# A helical minibinder against a Streptomyces winged helix-turn-helix protein

The target, a winged helix-turn-helix domain-containing protein from Streptomyces, possibly represented here by one domain: MAEDQEWRPDPASRIYVYVQIAEHISDQIRAGSLPVGARLASEPDLAAHYGVGINTLRRAIRELRERGIADTVPAKGTYVIAMPESSTGE

The starting design, a 67-residue minibinder: HNMSEEERRERRRRKEGLRALILYFLEILREYWEMAKRAGGEERRELMRKIREIQRIIRKILRQLAQ

Predicted starting complex, target first:
């Protein structure tokens, strides 16, 4: 049987991997599968999920924080605190 | 603007989620404040940094609720 297919970032893309991950998470929030107010999976679990190193995943989380979409409570986790702006292109 | 009933429900759910999150963060603040009262030196400074960070996040959420 084929493995379950999951979205993975494309390292050959012109878009940085951490940006791709941040946008994928934002798409989940827009779709409602990751609701506003929810806690994200741990950084190690997310890194394993996307098949990236922990530093790349941490950079993706920092991108979400910089956009105001998520924020991190030390020792407690990262939480969705706003709906991402509409994806109107780039 | 004319919002559909489904859009109003979704907005209510988002605000309810944010309010619940504020209550959760306020409880964490109470916990950290109690620990900080008993701590000294580096541990107290670290707890105060965490308190300030949570307060900053609460302010962001309050701004979202005001929209």
């Amino acid at each position: 049987m084929a493995e379950d297919q999951e979205w993975r970032p494309d390292p050959a893309s012109r878009i940085y991997v951490y940006v791709q991950i941040a946008e994928h998470i934002s798409d989940q929030i827009r779709a409602g599968s990751l609701p506003v107010g929810a806690r994200l999976a741990s950084e190690p679990d997310l890194a394993a999920h996307y098949g990236v190193g922990i530093n790349t995943l941490r950079r993706a989380i920092r991108e979400l924080r910089e956009r105001g979409i998520a924020d991190t409570v030390p020792a407690k986790g990262t939480y969705v605190i706003a709906m991402p702006e509409s994806s109107t292109g780039e | 603007h004319n919002m559909s009933e489904e859009e109003r429900r979704e907005r209510r759910r988002r605000k309810e989620g944010l309010r619940a999150l504020i209550l959760y963060f306020l409880e964490i603040l109470r916990e950290y404040w109690e620990m900080a009262k008993r701590a000294g030196g580096e541990e107290r400074r670290e707890l105060m940094r965490k308190i300030r960070e949570i307060q900053r996040i609460i302010r962001k959420i309050l701004r979202q609720l005001a929209q």

The site comprised the target's strand residues Asp71, Val73, Lys76 and Tyr79, together with loop residues Val36, Pro74, Ile81 and Ala82. The binder's helix 1 ran past Val36, Tyr79 and Lys76, while helix 2 faced Pro74, Asp71 and Ala82. Both reached Val73 and Ile81.

All structures were computer models, and their effects on binding were predicted rather than measured. Each candidate was made from the running best, initially the starting design, and compared with it. Replacements always refer to the binder.

## The strand face at Tyr79 and Val73

The Leu21Tyr/Ile57Arg variant was predicted to bind about as well as the running best. Leu21 had rested on the target's Tyr79, and Ile57 against its Asp71. The binder now adopted a different pose, in which neither new side chain kept a steady contact with the target. The tie therefore said little about how these residues would suit the original pose, and the starting design was retained.

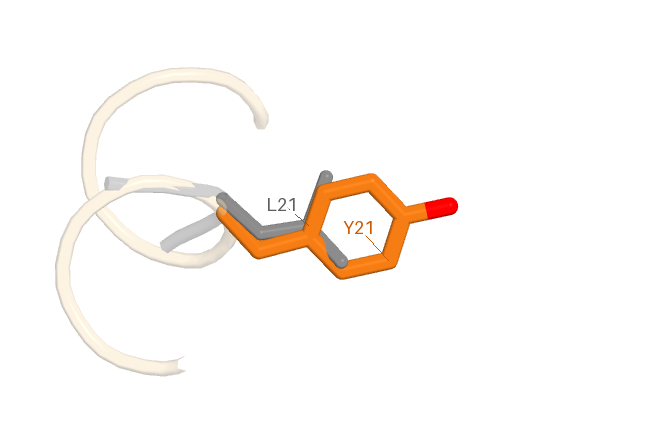
Leu21Tyr, with the old binder laid onto the new pose and no target residue near enough to draw; in close-ups the old side chain is gray, the new one orange and target residues blue. The close-ups each come from a single predicted structure, whose polar contacts are dashed; only those that persist from model to model count as bonds in the text.

Leu21Glu/Ile54Met underperformed the running best in the prediction. The original side chains had made nonpolar contacts with the target's Tyr79 and Val73, respectively, and the variant could not be placed reliably. A carboxylate against an aromatic face is a plausible liability, though its effect could not be separated from that of the methionine.

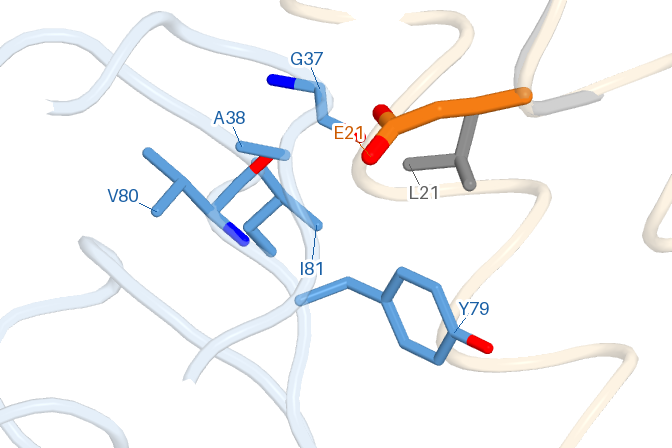
Leu21Glu, laid onto the earlier pose, near target Gly37, Tyr79 and Ile81.

With Tyr32Asn/Ile54Val, the binder was expected to bind less tightly. Tyr32 had hydrogen-bonded to the backbone of the target's Pro74, and Ile54 had touched Val73. Both replacements shortened the side chain and may have left this end of the interface underfilled, but no dependable pose emerged to show it.

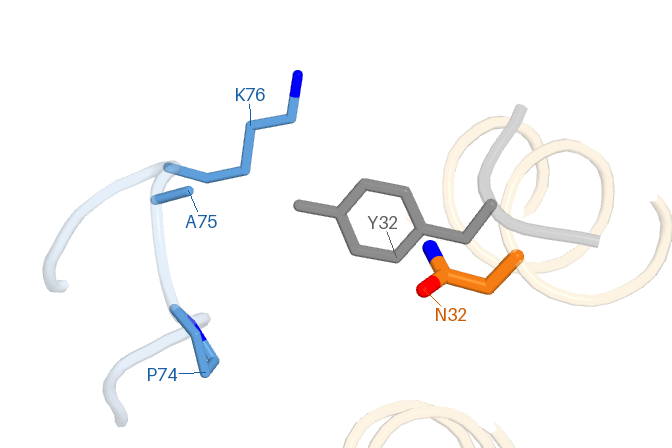
Tyr32Asn beside target Pro74, Ala75 and Lys76.

The Ile54Thr variant was predicted to bind more weakly than the running best. Threonine keeps isoleucine's branching but is smaller and carries a hydroxyl, so it offered less nonpolar surface to the target's Val73. The pose became uncertain, suggesting that the starting design drew some support from this contact.

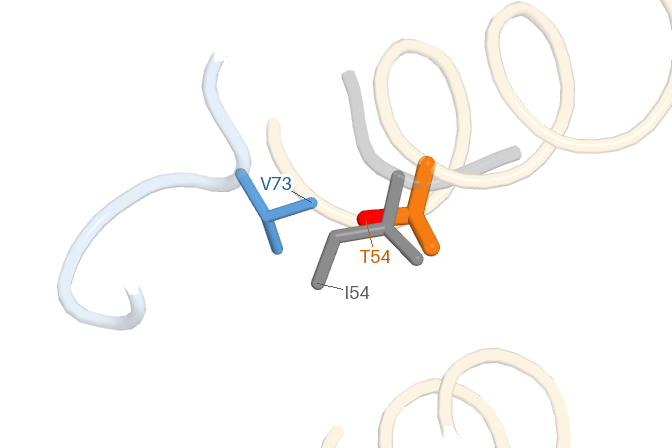
Ile54Thr next to target Val73.

## Asp71 and the Val36–Ile81 patch

Arg56Leu fell short of the running best in modelled binding. Arg56 had formed a salt bridge with the target's Asp71, which leucine cannot do. The variant had no well-defined placement, and the lost charge pairing was the likeliest cause.

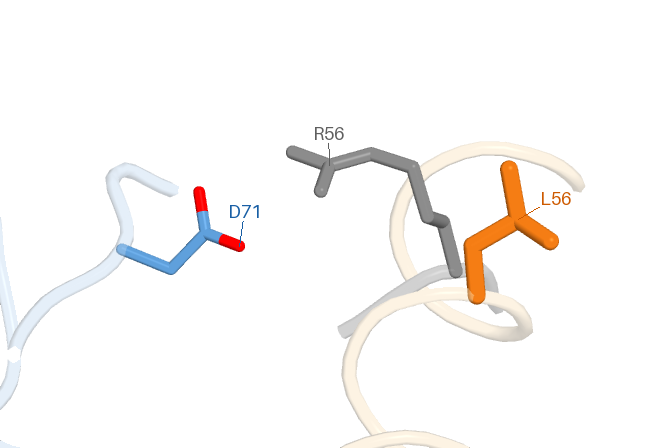
Arg56Leu opposite target Asp71.

With Leu18Trp, weaker binding was expected. Leu18 had sat against the target's Val36 and Ile81, two aliphatic side chains well matched to its own. Tryptophan is also hydrophobic, but its large, rigid ring system may not have fitted there, and the model did not settle on a pose.

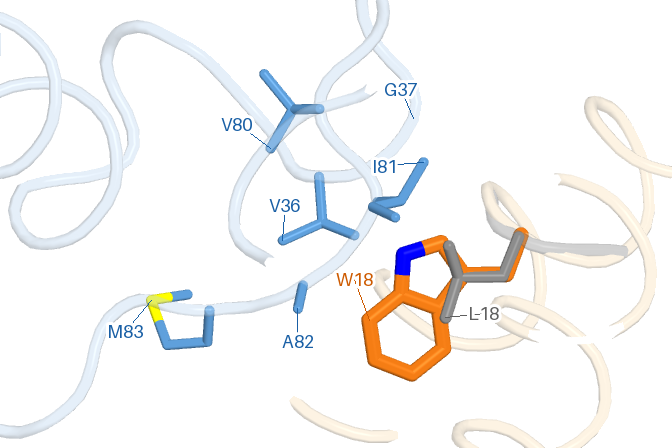
Leu18Trp, laid onto the earlier pose, near target Val36, Ile81 and Met83.

The Arg14Leu/Leu18Phe variant was predicted to hold the target less tightly than the running best. Both original residues had touched the target's Val36, with Leu18 also reaching Ile81, and the new placement was unreliable. A second aromatic at position 18 faring poorly was consistent with limited room, although the loss of the long Arg14 side chain could also have been responsible.

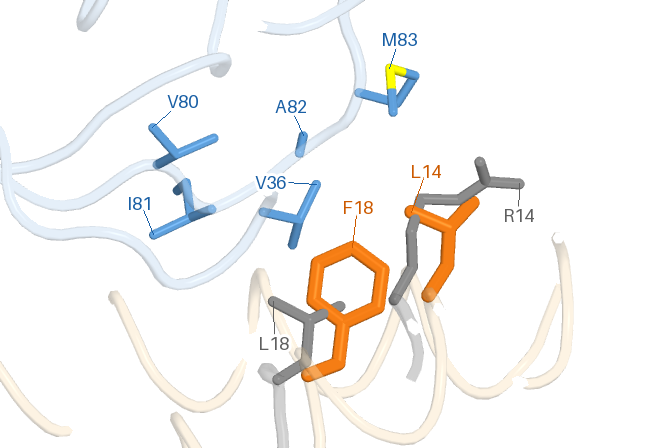
Arg14Leu/Leu18Phe near target Val36, Ile81 and Ala82.

Leu21Ser/Arg56Lys performed far below the running best in the prediction, and no trustworthy pose was found. Serine removed most of the side chain that had covered the target's Tyr79. Lysine kept a positive charge for Asp71, but with less reach and fewer hydrogen-bond donors than arginine. Either change, or both, could have driven the drop.

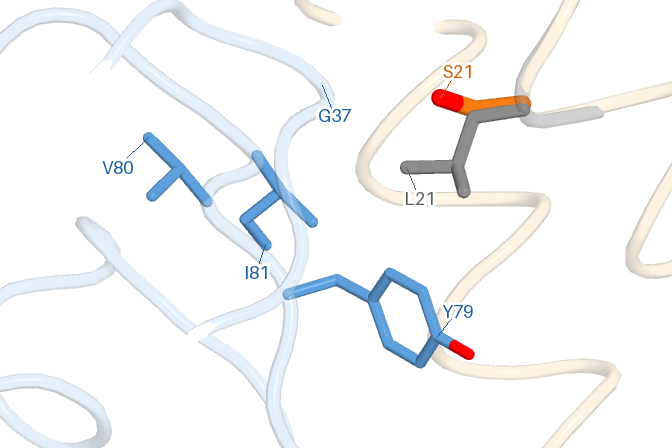
Leu21Ser, laid onto the earlier pose, near target Gly37, Tyr79 and Ile81.

With Lys60Glu, the binder was expected to bind much less tightly. Lys60 had done double duty, forming a salt bridge with the target's Asp71 while lying against Ile81. The variant's position on the target was unresolved, but reversing the charge presumably turned attraction to Asp71 into repulsion.

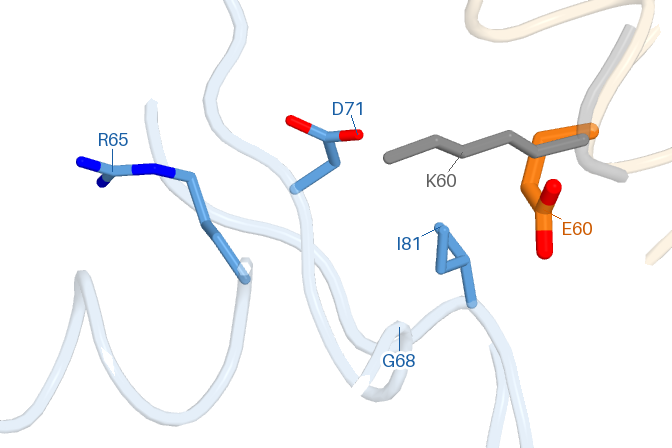
Lys60Glu, laid onto the earlier pose, with target Arg65, Gly68, Asp71 and Ile81.

The Arg56Trp variant was predicted to bind less well than the running best. It gave up the salt bridge to the target's Asp71 and could not be positioned with confidence. Since neither leucine nor tryptophan had substituted for arginine, hydrophobic bulk appeared to be a poor trade for charge here. The starting design remained the running best.

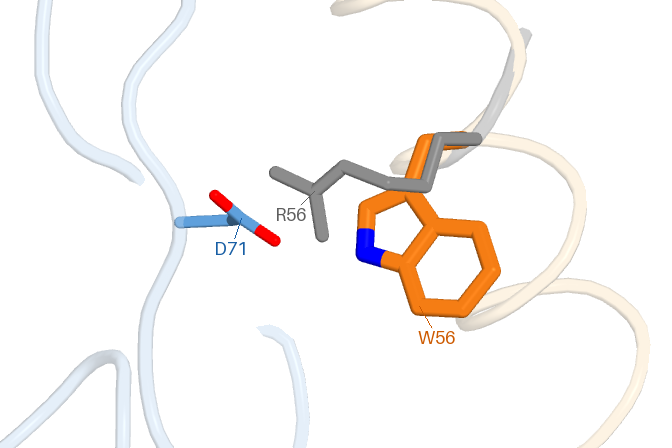
Arg56Trp, laid onto the earlier pose, opposite target Asp71.

## Tyr79, Pro74 and the surface around them

Tyr24Leu/Lys50Met outperformed the running best by a large predicted margin. The partners were unchanged: Leu24 lay against the target's Tyr79 as Tyr24 had, and Met50 met Pro74 as Lys50 had. Methionine offers a similar reach without a charge, which may suit the nonpolar proline ring, and leucine may fit more easily beside Tyr79. The contacts alone did not explain the size of the gain, and neither replacement was tested separately. Both were carried forward in the new running best.

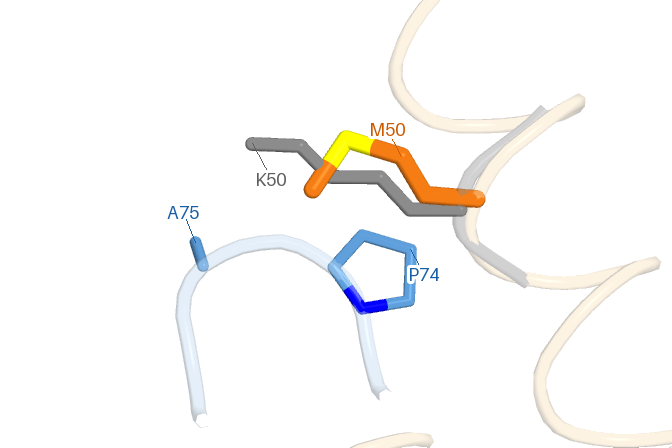
Lys50Met beside target Pro74 and Ala75.

With Ile57Arg, much weaker binding was expected. In the running best, Ile57 touched the target's Val73 as well as Asp71. Arginine might seem a natural partner for the aspartate, but the variant had no reliable pose. It probably sacrificed nonpolar contact and crowded more positive charge beside the binder's Arg56 and Lys60. The earlier tie involving this replacement had come with Leu21Tyr and a different pose.

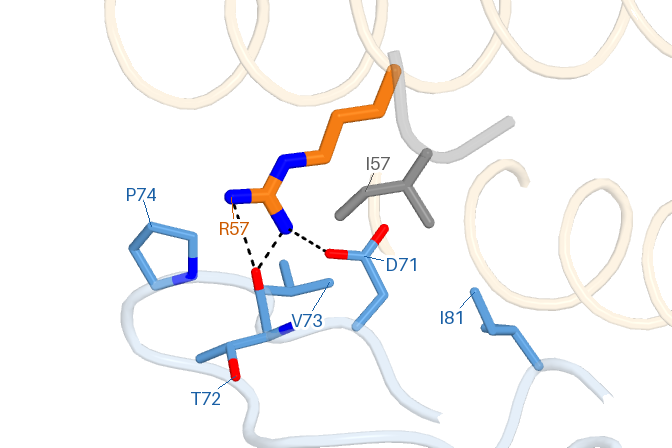
Ile57Arg near target Asp71, Val73 and Ile81.

The Ile28Arg/Ile57His variant was predicted to bind far less tightly than the running best. Both isoleucines had touched the target's Val73, with Ile28 also against Lys76 and Ile57 against Asp71. The replacements put polar groups where the valine had been covered, and Arg28 could have repelled Lys76. With the placement uncertain, neither could be singled out.

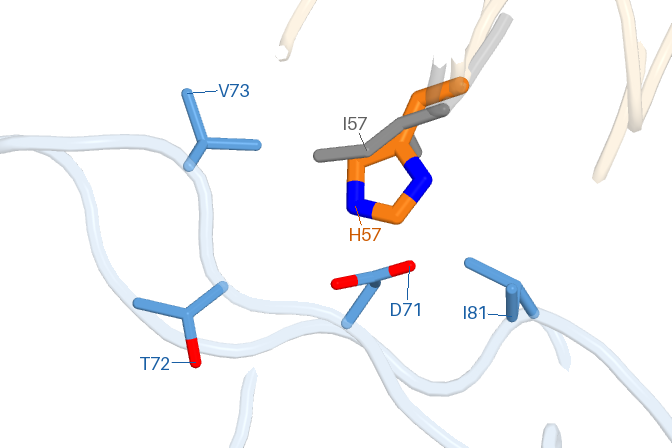
Ile57His, laid onto the earlier pose, near target Asp71, Val73 and Ile81.

Leu18Gln/Leu21Lys greatly underperformed the running best in modelled binding. Leu18 had covered the target's Val36 and Ile81, and Leu21 its Gly37 and Tyr79. No convincing pose remained, plausibly because an amide and a charged amine are costly to bury on such a nonpolar patch.

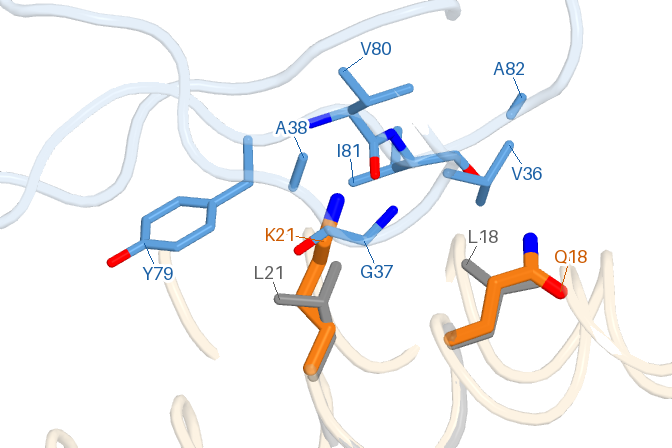
Leu18Gln/Leu21Lys, laid onto the earlier pose, near target Val36, Gly37, Tyr79 and Ile81.

## The Lys76 side and the Ile81 loop

With Tyr32Phe/Ile54Thr, the binder was expected to bind more tightly. Phe32 kept the tyrosine's contact with the target's Lys76 but lost its hydrogen bond to the Pro74 backbone. Thr54 only grazed Val73 and Pro74, where Ile54 had rested on Val73. These thinner contacts did not explain the gain. Ile54Thr alone had been unfavorable in the starting design, so either Phe32 outweighed it or the presence of Leu24 and Met50 altered its effect. The pair joined the running best.

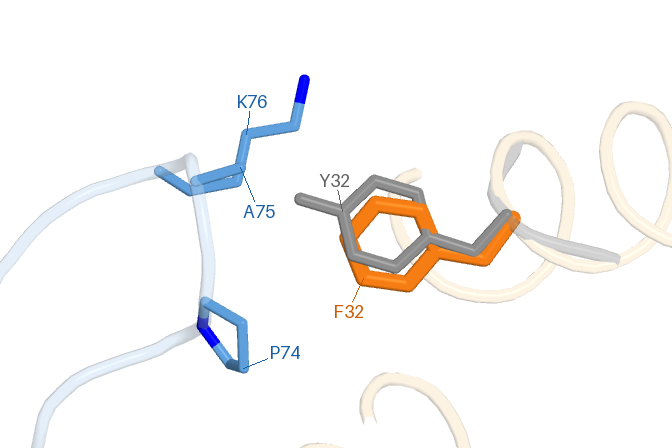
Tyr32Phe beside target Pro74, Ala75 and Lys76.

The Phe25Asp/Phe32Leu variant was predicted to bind much more weakly than the running best. Phe25 had spanned the target's Val73 and Tyr79, and Phe32 had lain along Lys76. The variant could not be placed dependably. Putting a short, charged side chain amid the nonpolar contacts was probably the harsher change, though the loss of the ring at position 32 may have contributed.

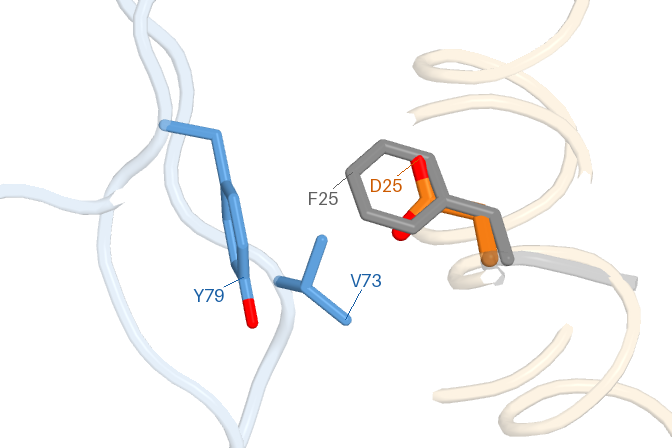
Phe25Asp, laid onto the earlier pose, with target Val73 and Tyr79.

Gln64Asn improved on the running best in the prediction. Gln64 had made only glancing contact with the target's Ile81 and Ala82, whereas Asn64 hydrogen-bonded to the backbone of Ile81. Being one methylene shorter apparently put the amide at a suitable distance, with less flexibility to give up on binding. This replacement was kept.

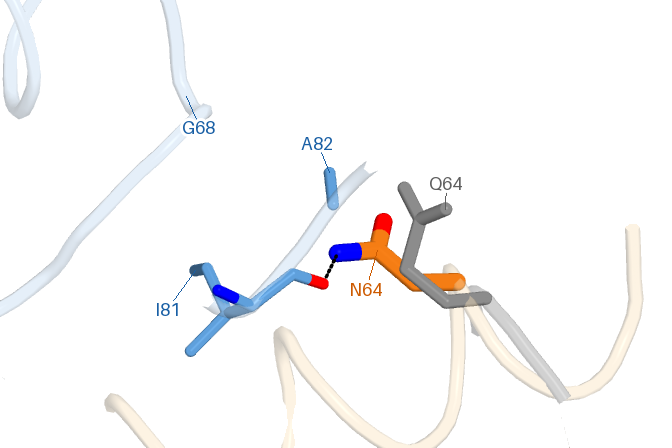
Gln64Asn near target Gly68, Ile81 and Ala82.

## The whole interface

The best design overall carried Tyr24Leu/Tyr32Phe/Lys50Met/Ile54Thr/Gln64Asn. It was predicted to bind far better than the starting design, with a confidently modelled interface.

Its sequence: HNMSEEERRERRRRKEGLRALILLFLEILREFWEMAKRAGGEERRELMRMIRETQRIIRKILRNLAQ

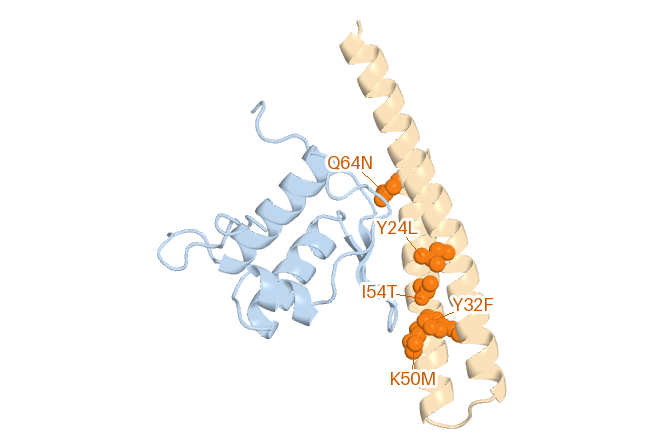
The final complex, with the target pale blue, the binder pale orange and the side chains that differ from the start as orange spheres.

The predictions favored a nonpolar center of well-fitted side chains. The binder's Leu18 covered the target's Val36 and Ile81, Leu21 and Leu24 met Tyr79, and Phe25 bridged Tyr79 and Val73. Ile28 and Ile57 also covered Val73, and Ile61 lay against Ile81. Toward one end, Met50 on Pro74 and Phe32 on Lys76 were favored, although each arrived with a second replacement. The hydrogen bond from position 32 proved dispensable in the models, and the value of threonine at position 54 remained uncertain.

Around that center, the predictions favored specific polar partners: Arg56 and Lys60 for the target's Asp71, and the short amide of Asn64 for the Ile81 backbone. The final model also paired the binder's Glu31 with Lys76 and placed its Glu53 against Pro74, close to the like charge of Asp71. Neither glutamate was varied, so their effects were unknown.

Replacements tested alone argued against tryptophan at position 18, hydrophobic residues at 56, arginine at 57 and a negative charge at 60. Paired replacements suggested, less directly, avoiding polar or charged side chains at 18, 21, 25 and 28. Overall, the predictions favored keeping Val36, Val73, Tyr79 and Ile81 under hydrophobic side chains while meeting Asp71 with positive charge from positions 56 and 60.